# Fitting a minibinder to general stress protein 26

The surface covered by this binder is a patchwork: a short stretch of helix, the loops on either side and a few neighbouring strands. It belongs to general stress protein 26 from Actinomycetes, and the sequence here may be just one domain.

The target: MAEQDQLKKVVDIISGSRFAMVTSRTADGHLVSRPLSLQETEFDGDLWFFVDRQADLLVQITMDPRVNVSVTGDGSWVSVAGRAEVVQDEAKAQELWNPYVAAWFAAEGSTDADAKDAGPAELGAVLVKVDGDTAEYWQSSGKVATAVSLVKARLTGGGATVTGENEVVELP

The starting 71-residue minibinder: RKKKTPEERAEFEEFRAAARARLKSLGASEKTIETALFILDQRFKSTGSGEFDSDESLAEMIEAFERARRR

Structure prediction before any mutation:
Amino acid sequence: MAEQDQLKKVVDIISGSRFAMVTSRTADGHLVSRPLSLQETEFDGDLWFFVDRQADLLVQITMDPRVNVSVTGDGSWVSVAGRAEVVQDEAKAQELWNPYVAAWFAAEGSTDADAKDAGPAELGAVLVKVDGDTAEYWQSSGKVATAVSLVKARLTGGGATVTGENEVVELP
Amino acid sequence: RKKKTPEERAEFEEFRAAARARLKSLGASEKTIETALFILDQRFKSTGSGEFDSDESLAEMIEAFERARRR
């Protein structure tokens, strides 16, 4: 089906990227962005990030969860509109935690071999989930924006079907 | 980094209770309050003795909450 192919394209672009720009709203109303490391999972519409516990993003998303996640690939781009939340689930954090993330957070502090065994809380990493609502993607060869519903991906074939070159899909 | 004193930890717990009450009085949901307090907990743990600025931290939370309510 055409929408499943579009969704697979979004998945491929996201999975091929290690970083995303995450845009949030500041307390004084500005939209600001920063790069965050995408956590490798089977993409199901949720995007996962470990965020420094001192980052302004944590307060911003807690008070206003609306975010955009933009991903740039080689000749391709994805924009995900969604809602972010801080996740206080130690089991999920441990599931996603890995030596590369641990090394990245440890690098700001002292070099310590024991840091490789440290958990998220010990290294100041807070888990954030972005619940993606819609995604748009572009490819340089096509030059056509295509929107796909990320909610539909989770339901495997439910909801509205999108066809054509320039469509935006909203699901209930 | 200097380890926090028992006095500083007690002060943080008093601050934490005041922050909860303040956000509740402003109409924040229990979920928003619990998440805000979690962030404060993480930030307190990440700073050394004398480095946590409770006034600045609470002001940040309140300003962000009030801005979001106007939407």
């Amino acid at each position: 089906m055409a929408e499943q192919d579009q969704l697979k394209k979004v998945v491929d672009i996201i999975s091929g990227s290690r970083f995303a720009m995450v845009t949030s709203r500041t307390a004084d109303g500005h939209l600001v962005s920063r790069p965050l490391s995408l956590q490798e999972t089977e993409f199901d519409g949720d995007l996962w990030f470990f965020v420094d516990r001192q980052a302004d993003l944590l307060v911003q998303i807690t008070m206003d969860p609306r975010v955009n996640v933009s991903v740039t690939g080689d000749g391709s781009w994805v924009s995900v509109a969604g809602r972010a939340e801080v996740v206080q689930d130690e089991a999920k954090a441990q599931e996603l935690w890995n030596p590369y993330v641990a090394a990245w957070f440890a690098a700001e502090g002292s070099t310590d071999a024991d840091a490789k065994d440290a958990g998220p809380a010990e290294l100041g990493a807070v888990l954030v989930k972005v619940d993606g609502d819609t995604a748009e993607y572009w490819q340089s060869s096509g030059k056509v924006a295509t929107a796909v519903s990320l909610v539909k991906a989770r339901l495997t074939g439910g909801g509205a079907t999108v066809t054509g070159e320039n469509e935006v899909v909203e699901l209930p | 980094r200097k380890k926090k004193t028992p006095e500083e930890r007690a002060e943080f717990e008093e601050f934490r209770a005041a922050a909860r009450a303040r956000l509740k009085s402003l109409g924040a949901s229990e979920k928003t309050i619990e998440t805000a307090l979690f962030i404060l907990d993480q930030r307190f743990k990440s700073t050394g003795s004398g480095e946590f600025d409770s006034d600045e931290s609470l002001a940040e939370m309140i300003e962000a909450f009030e801005r979001a309510r106007r939407r």

The structures and binding effects below may be plausible, but they are computed predictions, not measurements. In each round a script changes binder residues, and the variant is compared with the reference, the best design so far.

## Helices 2 and 3 across the target's face

What do Lys31Glu, Phe38Leu and Phe65Leu do together? They are predicted to be highly damaging, and the variant cannot be placed reliably on the target. In the reference, Lys31 forms a salt bridge with the target's Glu85, which glutamate would probably repel. Phe38 rests against the target's Val86, Gln88 and Val126, and Phe65 against its Met63; leucines would offer less surface.

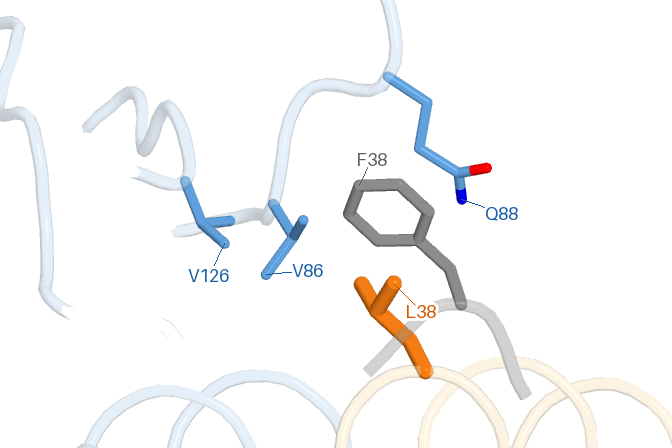
Phe38Leu, overlaid on the earlier pose near the target's Val86, Gln88 and Val126, with the old side chain gray, the new one orange and target residues blue. Each close-up shows one of several predicted models, with close polar atoms joined by dashes; the description keeps to bonds found in a majority of the models.

How about Thr35Ser, Glu63Asp and Ala64Met? This set is predicted to be strongly deleterious, again with no dependable placement. Serine lacks the methyl group of Thr35, which sits against the target's Thr62 and Val86. On helix 3, aspartate shortens the reach toward the target's Ala27, while methionine may crowd the spot where Ala64 meets the target's Met63.

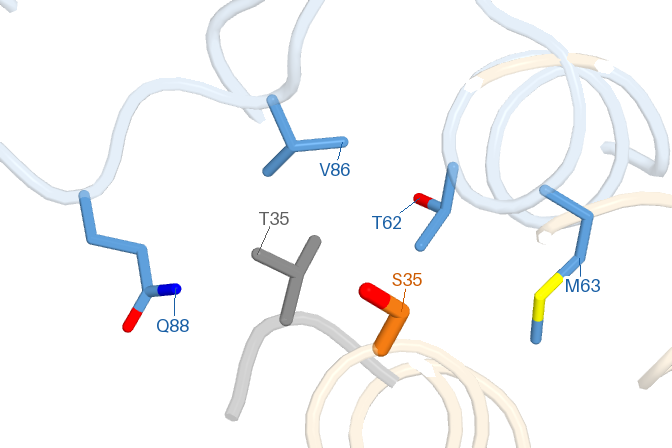
Thr35Ser, overlaid on the earlier pose, with the target's Thr62, Met63, Val86 and Gln88.

Can the binder take Ile39Lys, Ser46Gly and Arg67Tyr? The combination is predicted to be very harmful, and its position is uncertain. Ile39 lies on the target's Leu58 and Val59, a greasy patch where a charge is probably costly. Also replaced are Ser46, which hydrogen-bonds to the target's Gln54, and Arg67, which bonds to the backbone of its Ala27.

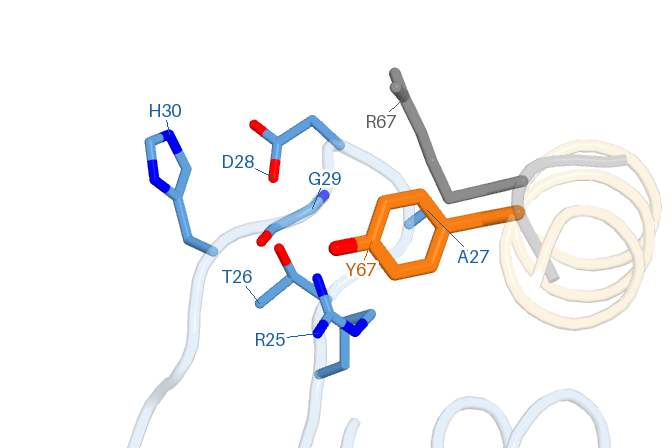
Arg67Tyr, overlaid on the earlier pose, beside target residues Arg25 through His30.

What follows from Ile39Val, Gln42Leu and Arg67Phe? They are predicted to be severely damaging, leaving no trustworthy pose. Valine stays hydrophobic but may not reach the target's Leu58 and Val59 as well. Leucine and phenylalanine remove polar side chains that lie against the target's Arg53 and Ala27, respectively.

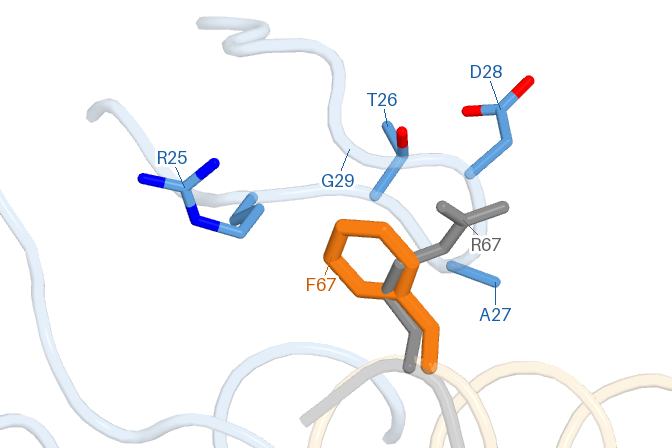
Arg67Phe beside target residues Arg25 through Gly29.

And Gln42Arg with Ala64Ile and Phe65Met? These are predicted to be highly deleterious, and the model settles on no clear arrangement. Gln42 lies against the target's Arg53 with a backbone hydrogen bond, so arginine would bring like charges together. The other changes reshape the binder's grip on the target's Met63.

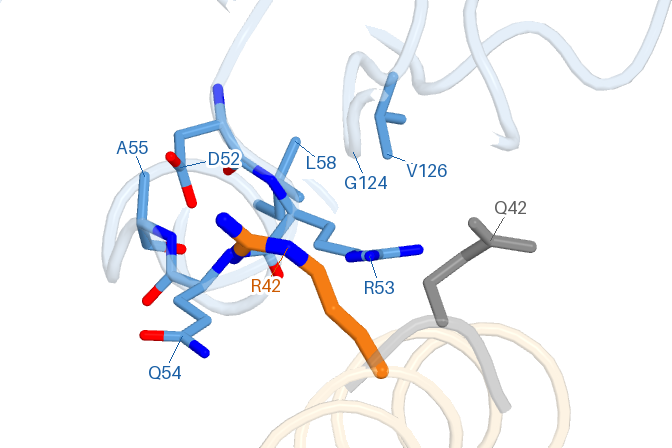
Gln42Arg, overlaid on the earlier pose, with target residues including Arg53, Gln54, Leu58 and Val126.

Where do Glu34Leu, Gln42Asn and Glu63Met lead? They are predicted to be harmful, though less drastically, and the placement is again doubtful. Glu34 only grazes the target's Gln88, and Glu63 leans on its Ala27. Asparagine keeps the amide of Gln42 but may be too short to lie along the target's Arg53.

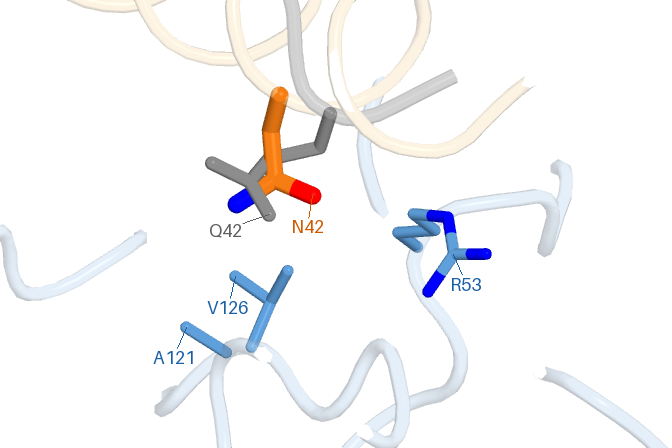
Gln42Asn with the target's Arg53, Ala121 and Val126.

## Helix 3 and its surroundings

What comes of Ser46Gly, Glu56Arg and Glu60Leu? The trio is predicted to be strongly beneficial, and all three changes enter the new reference. Glu60 had put a negative charge near the target's Asp56; leucine removes it and nestles against that aspartate and the target's Val59. Binder position 56, previously without a steady contact, now forms a salt bridge to the same aspartate.

Gly46 keeps a hydrogen bond to the target's Gln54, now through backbone. The binder's Arg43 trades backbone bonds at the target's Arg53 and Ala55 for one at Gln54, plus a salt bridge to Asp56. Better charge matching is a likely explanation, though no change is tested alone.

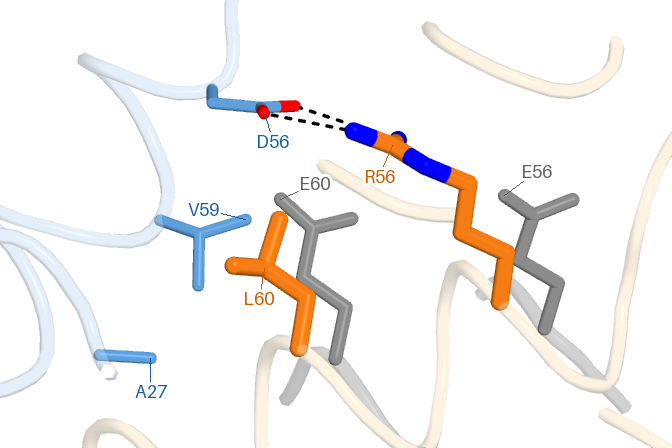
Glu60Leu and Glu56Arg with the target's Ala27, Asp56 and Val59.

How does this reference respond to Phe65Tyr, Arg67Glu and Ala68Glu? The result is predicted to be very damaging, with no credible pose. Arg67 had bonded to the backbone of the target's Ala27 and Asp28, and Ala68 had touched its Asp64. The glutamates probably meet repulsion from these aspartates, while tyrosine brings a hydroxyl toward the target's Met63.

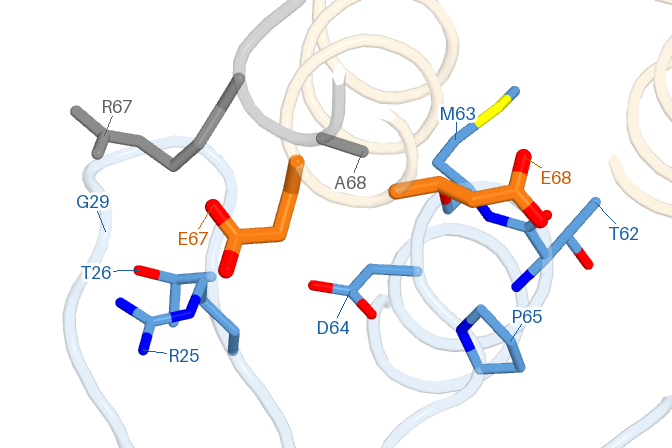
Arg67Glu and Ala68Glu, overlaid on the earlier pose, with target residues including Arg25, Thr26, Met63 and Asp64.

What about Leu23Val, Met61Phe and Glu63Leu? Together they are predicted to be strongly harmful. Position 23 on helix 1 loses a faint touch with the target, and position 63 stays marginal. Phe61 meets the target's Val59 and Met63 as methionine did, but the binder's Ile39 and Leu60 both lose Val59. The rigid ring may be pushing its neighbours away.

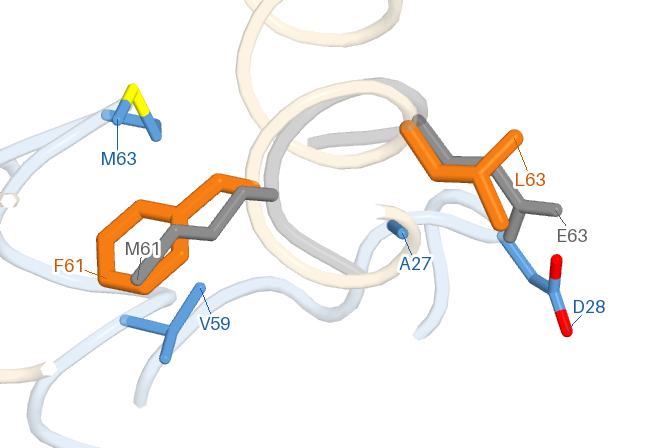
Met61Phe and Glu63Leu with the target's Ala27, Asp28, Val59 and Met63.

What is the effect of Arg1Met, Arg56Pro and Glu63Arg? It is predicted to be highly deleterious. Met1 removes a like charge near the target's Arg53, and the binder's Arg63 and Arg67 gain salt bridges to the target's Asp28. However, Pro56 gives up the bridge to the target's Asp56, and Leu60 loses its contacts. Proline, lacking a backbone NH, may also distort helix 3.

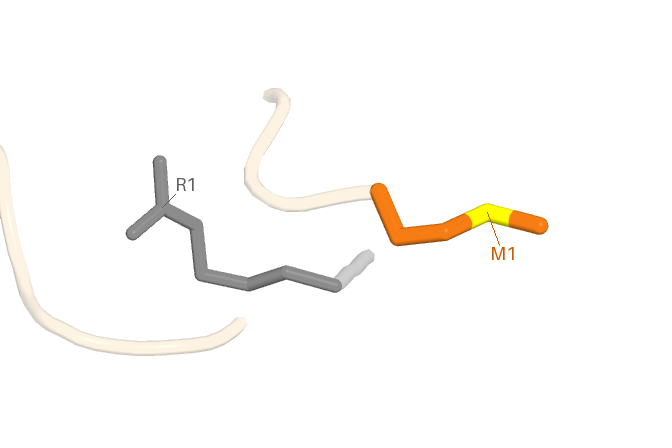
Arg1Met, with the old binder overlaid on the new pose and no target residue near enough to draw.

## Along helix 2 and around the target's Met63

How do Phe38Trp, Arg43Ala and Phe65Tyr fare? They are predicted to be severely damaging. Trp38 adds the target's Val126 to its contacts as the binder's Gln42 loses it, and Tyr65 still meets the target's Met63. Ala43 forfeits both the bond to the target's Gln54 backbone and the bridge to its Asp56, plausibly the main cost.

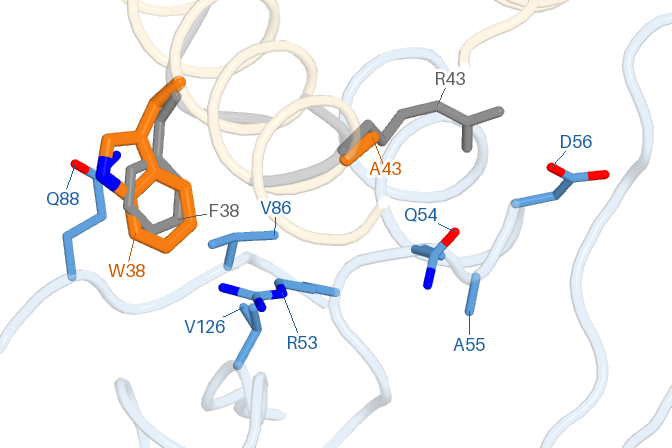
Phe38Trp and Arg43Ala with the target's Arg53 through Asp56, Val86, Gln88 and Val126.

What happens with Ala36Phe, Phe38Leu and Phe65Leu? This variant is predicted to be very harmful. Ala36 only brushed the target, whereas Phe36 covers its Val59, Thr62 and Met63. Leu65 keeps the target's Met63, but Leu38 loses its Val86, and the binder's Arg43 swaps its salt bridge for backbone bonds. Thinner packing at position 38 may outweigh the added ring.

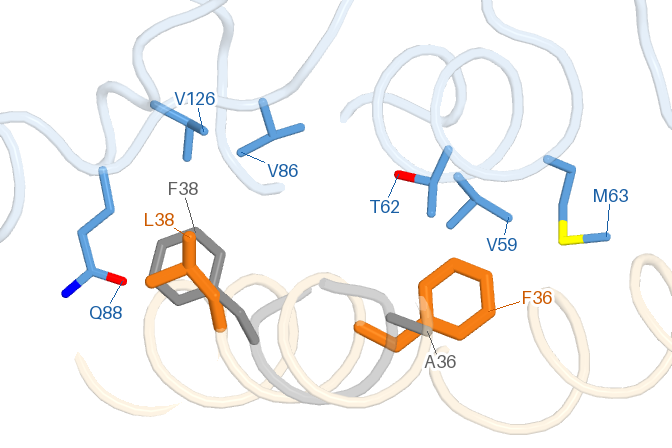
Ala36Phe and Phe38Leu with the target's Val59, Thr62, Met63, Val86, Gln88 and Val126.

Where do Gln42Trp, Arg43Glu and Lys45Gln leave things? They are predicted to be strongly deleterious, and the binder's position becomes uncertain. Glutamate would face the target's Asp56 where arginine had paired with it. Tryptophan may not fit Gln42's place against the target's Arg53 and Val126, while Lys45 had little contact to lose.

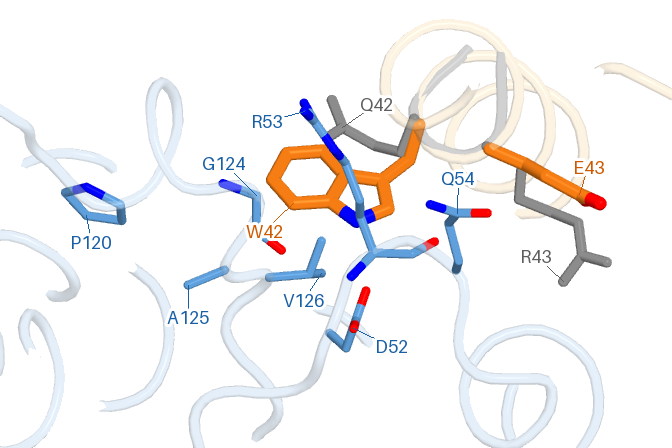
Gln42Trp and Arg43Glu, overlaid on the earlier pose, with target residues including Arg53, Gln54 and Val126.

What do Arg56Glu, Met61Leu and Phe65Tyr bring? They are predicted to be highly damaging. Leu61 and Tyr65 keep their predecessors' contacts around the target's Met63, but Glu56 loses the salt bridge to the target's Asp56. That suggests the charge matters, although the other changes could contribute.

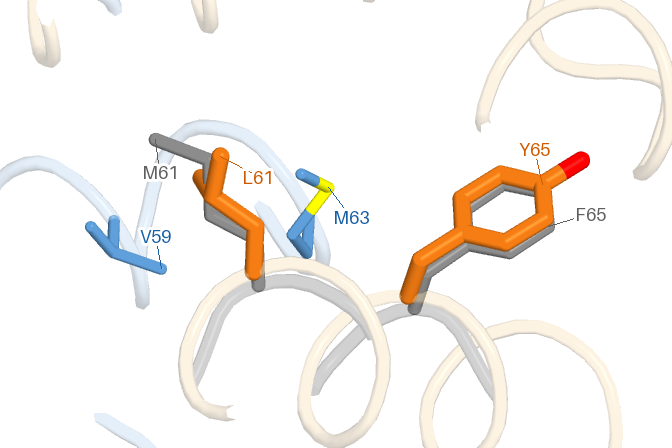
Met61Leu and Phe65Tyr with the target's Val59 and Met63.

And Ala36Ile, Lys45Arg and Thr47Ser? These are predicted to be advantageous, a clear if not dramatic gain, and all three join the reference. Ile36 turns a glancing touch into real contact with the target's Met63, while positions 45 and 47 stay peripheral. The binder's Gln42 and Arg43 regain hydrogen bonds to the target's Arg53.

Some contacts go: Arg43's salt bridge, Thr32's touch on the target's Met63 and Ile39's on its Val59. The Ala36Phe variant lost these too, so they cannot explain the opposite outcomes. Isoleucine may suit this nonpolar spot, but its contribution is not isolated.

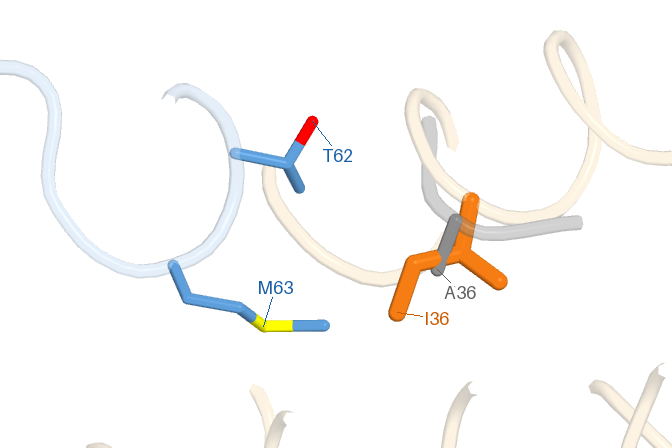
Ala36Ile with the target's Thr62 and Met63.

## The binder's C-terminal end and the Asp28 loop

What results from Phe38Trp, Glu63Arg and Arg67Gln? The set is predicted to be strongly harmful. Trp38 again reaches the target's Val126 as Gln42 loses it, hinting at competition for space. Arg63 finds no steady partner, and Gln67 stays against the target's Ala27 but cannot keep the salt bridge to its Asp28.

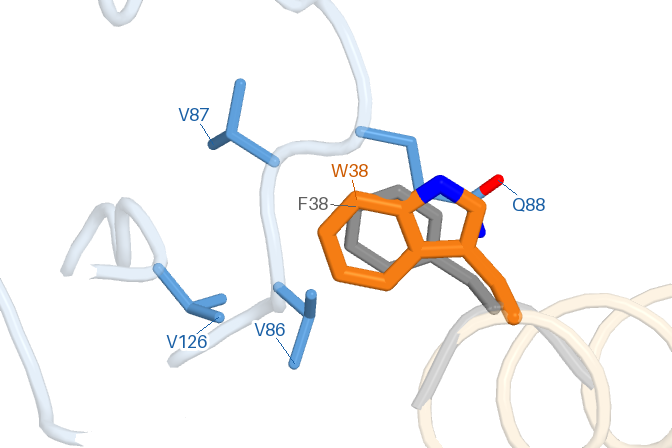
Phe38Trp with the target's Val86, Val87, Gln88 and Val126.

How about Asp41Glu, Arg67Gln and Arg71Gln? They are predicted to be deleterious, by a plain but smaller margin. Position 41 has no steady contact either way, and Gln67 again gives up the bridge to the target's Asp28. Gln71 escapes the target's positive Arg25 and Arg66, but loses a salt bridge to its Asp64 and backbone bonds to Thr26 and Ala27. Those links apparently outweigh the repulsion.

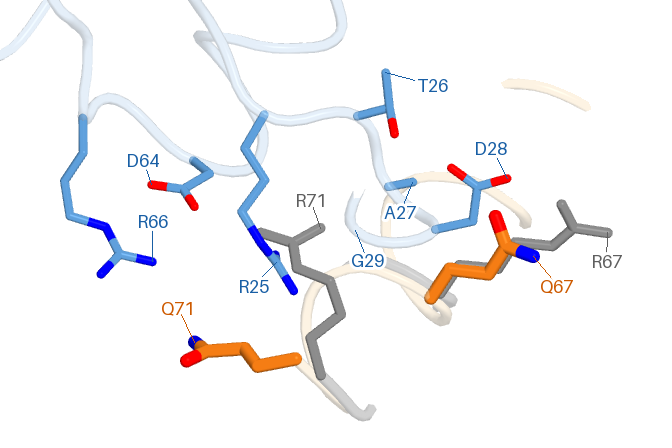
Arg71Gln and Arg67Gln with the target's Arg25 through Gly29, Asp64 and Arg66.

## The whole interface

The best design carries Ala36Ile, Lys45Arg, Ser46Gly, Thr47Ser, Glu56Arg and Glu60Leu. It is predicted to be a large improvement on the start, with a confidently modelled interface.

Its sequence: RKKKTPEERAEFEEFRAAARARLKSLGASEKTIETILFILDQRFRGSGSGEFDSDRSLALMIEAFERARRR

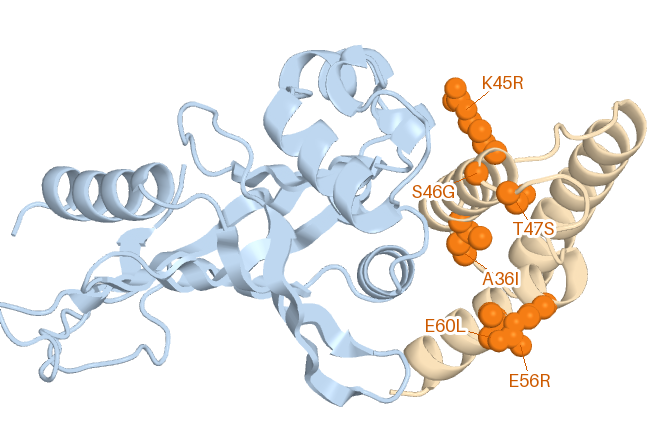
The final complex, with the target pale blue, the binder pale orange and side chains that differ from the start as orange spheres.

Since changes always come in groups, preferences at single positions are inferences. The predictions favor a close-fitting hydrophobic centre: binder Ile36, Ala64, Phe65 and Ala68 around the target's Met63, Ile39 on its Leu58 and Met61 on its Val59. Thr35 and Phe38 extend this to the target's Val86.

Around the rim, they favor Gln42 and Arg43 hydrogen-bonding to the target's Arg53–Ala55 loop, and positive side chains facing its acids: Lys31 for Glu85, Arg67 for Asp28 and Arg71 for Asp64. Near the target's Asp56, they favor arginine at binder position 56 and leucine at 60 over glutamates, although neither is among the final model's main contacts.

They disfavor acids facing the target's acids, charge in the hydrophobic centre, proline at binder position 56, and resizing Phe38, Gln42 or Ala64.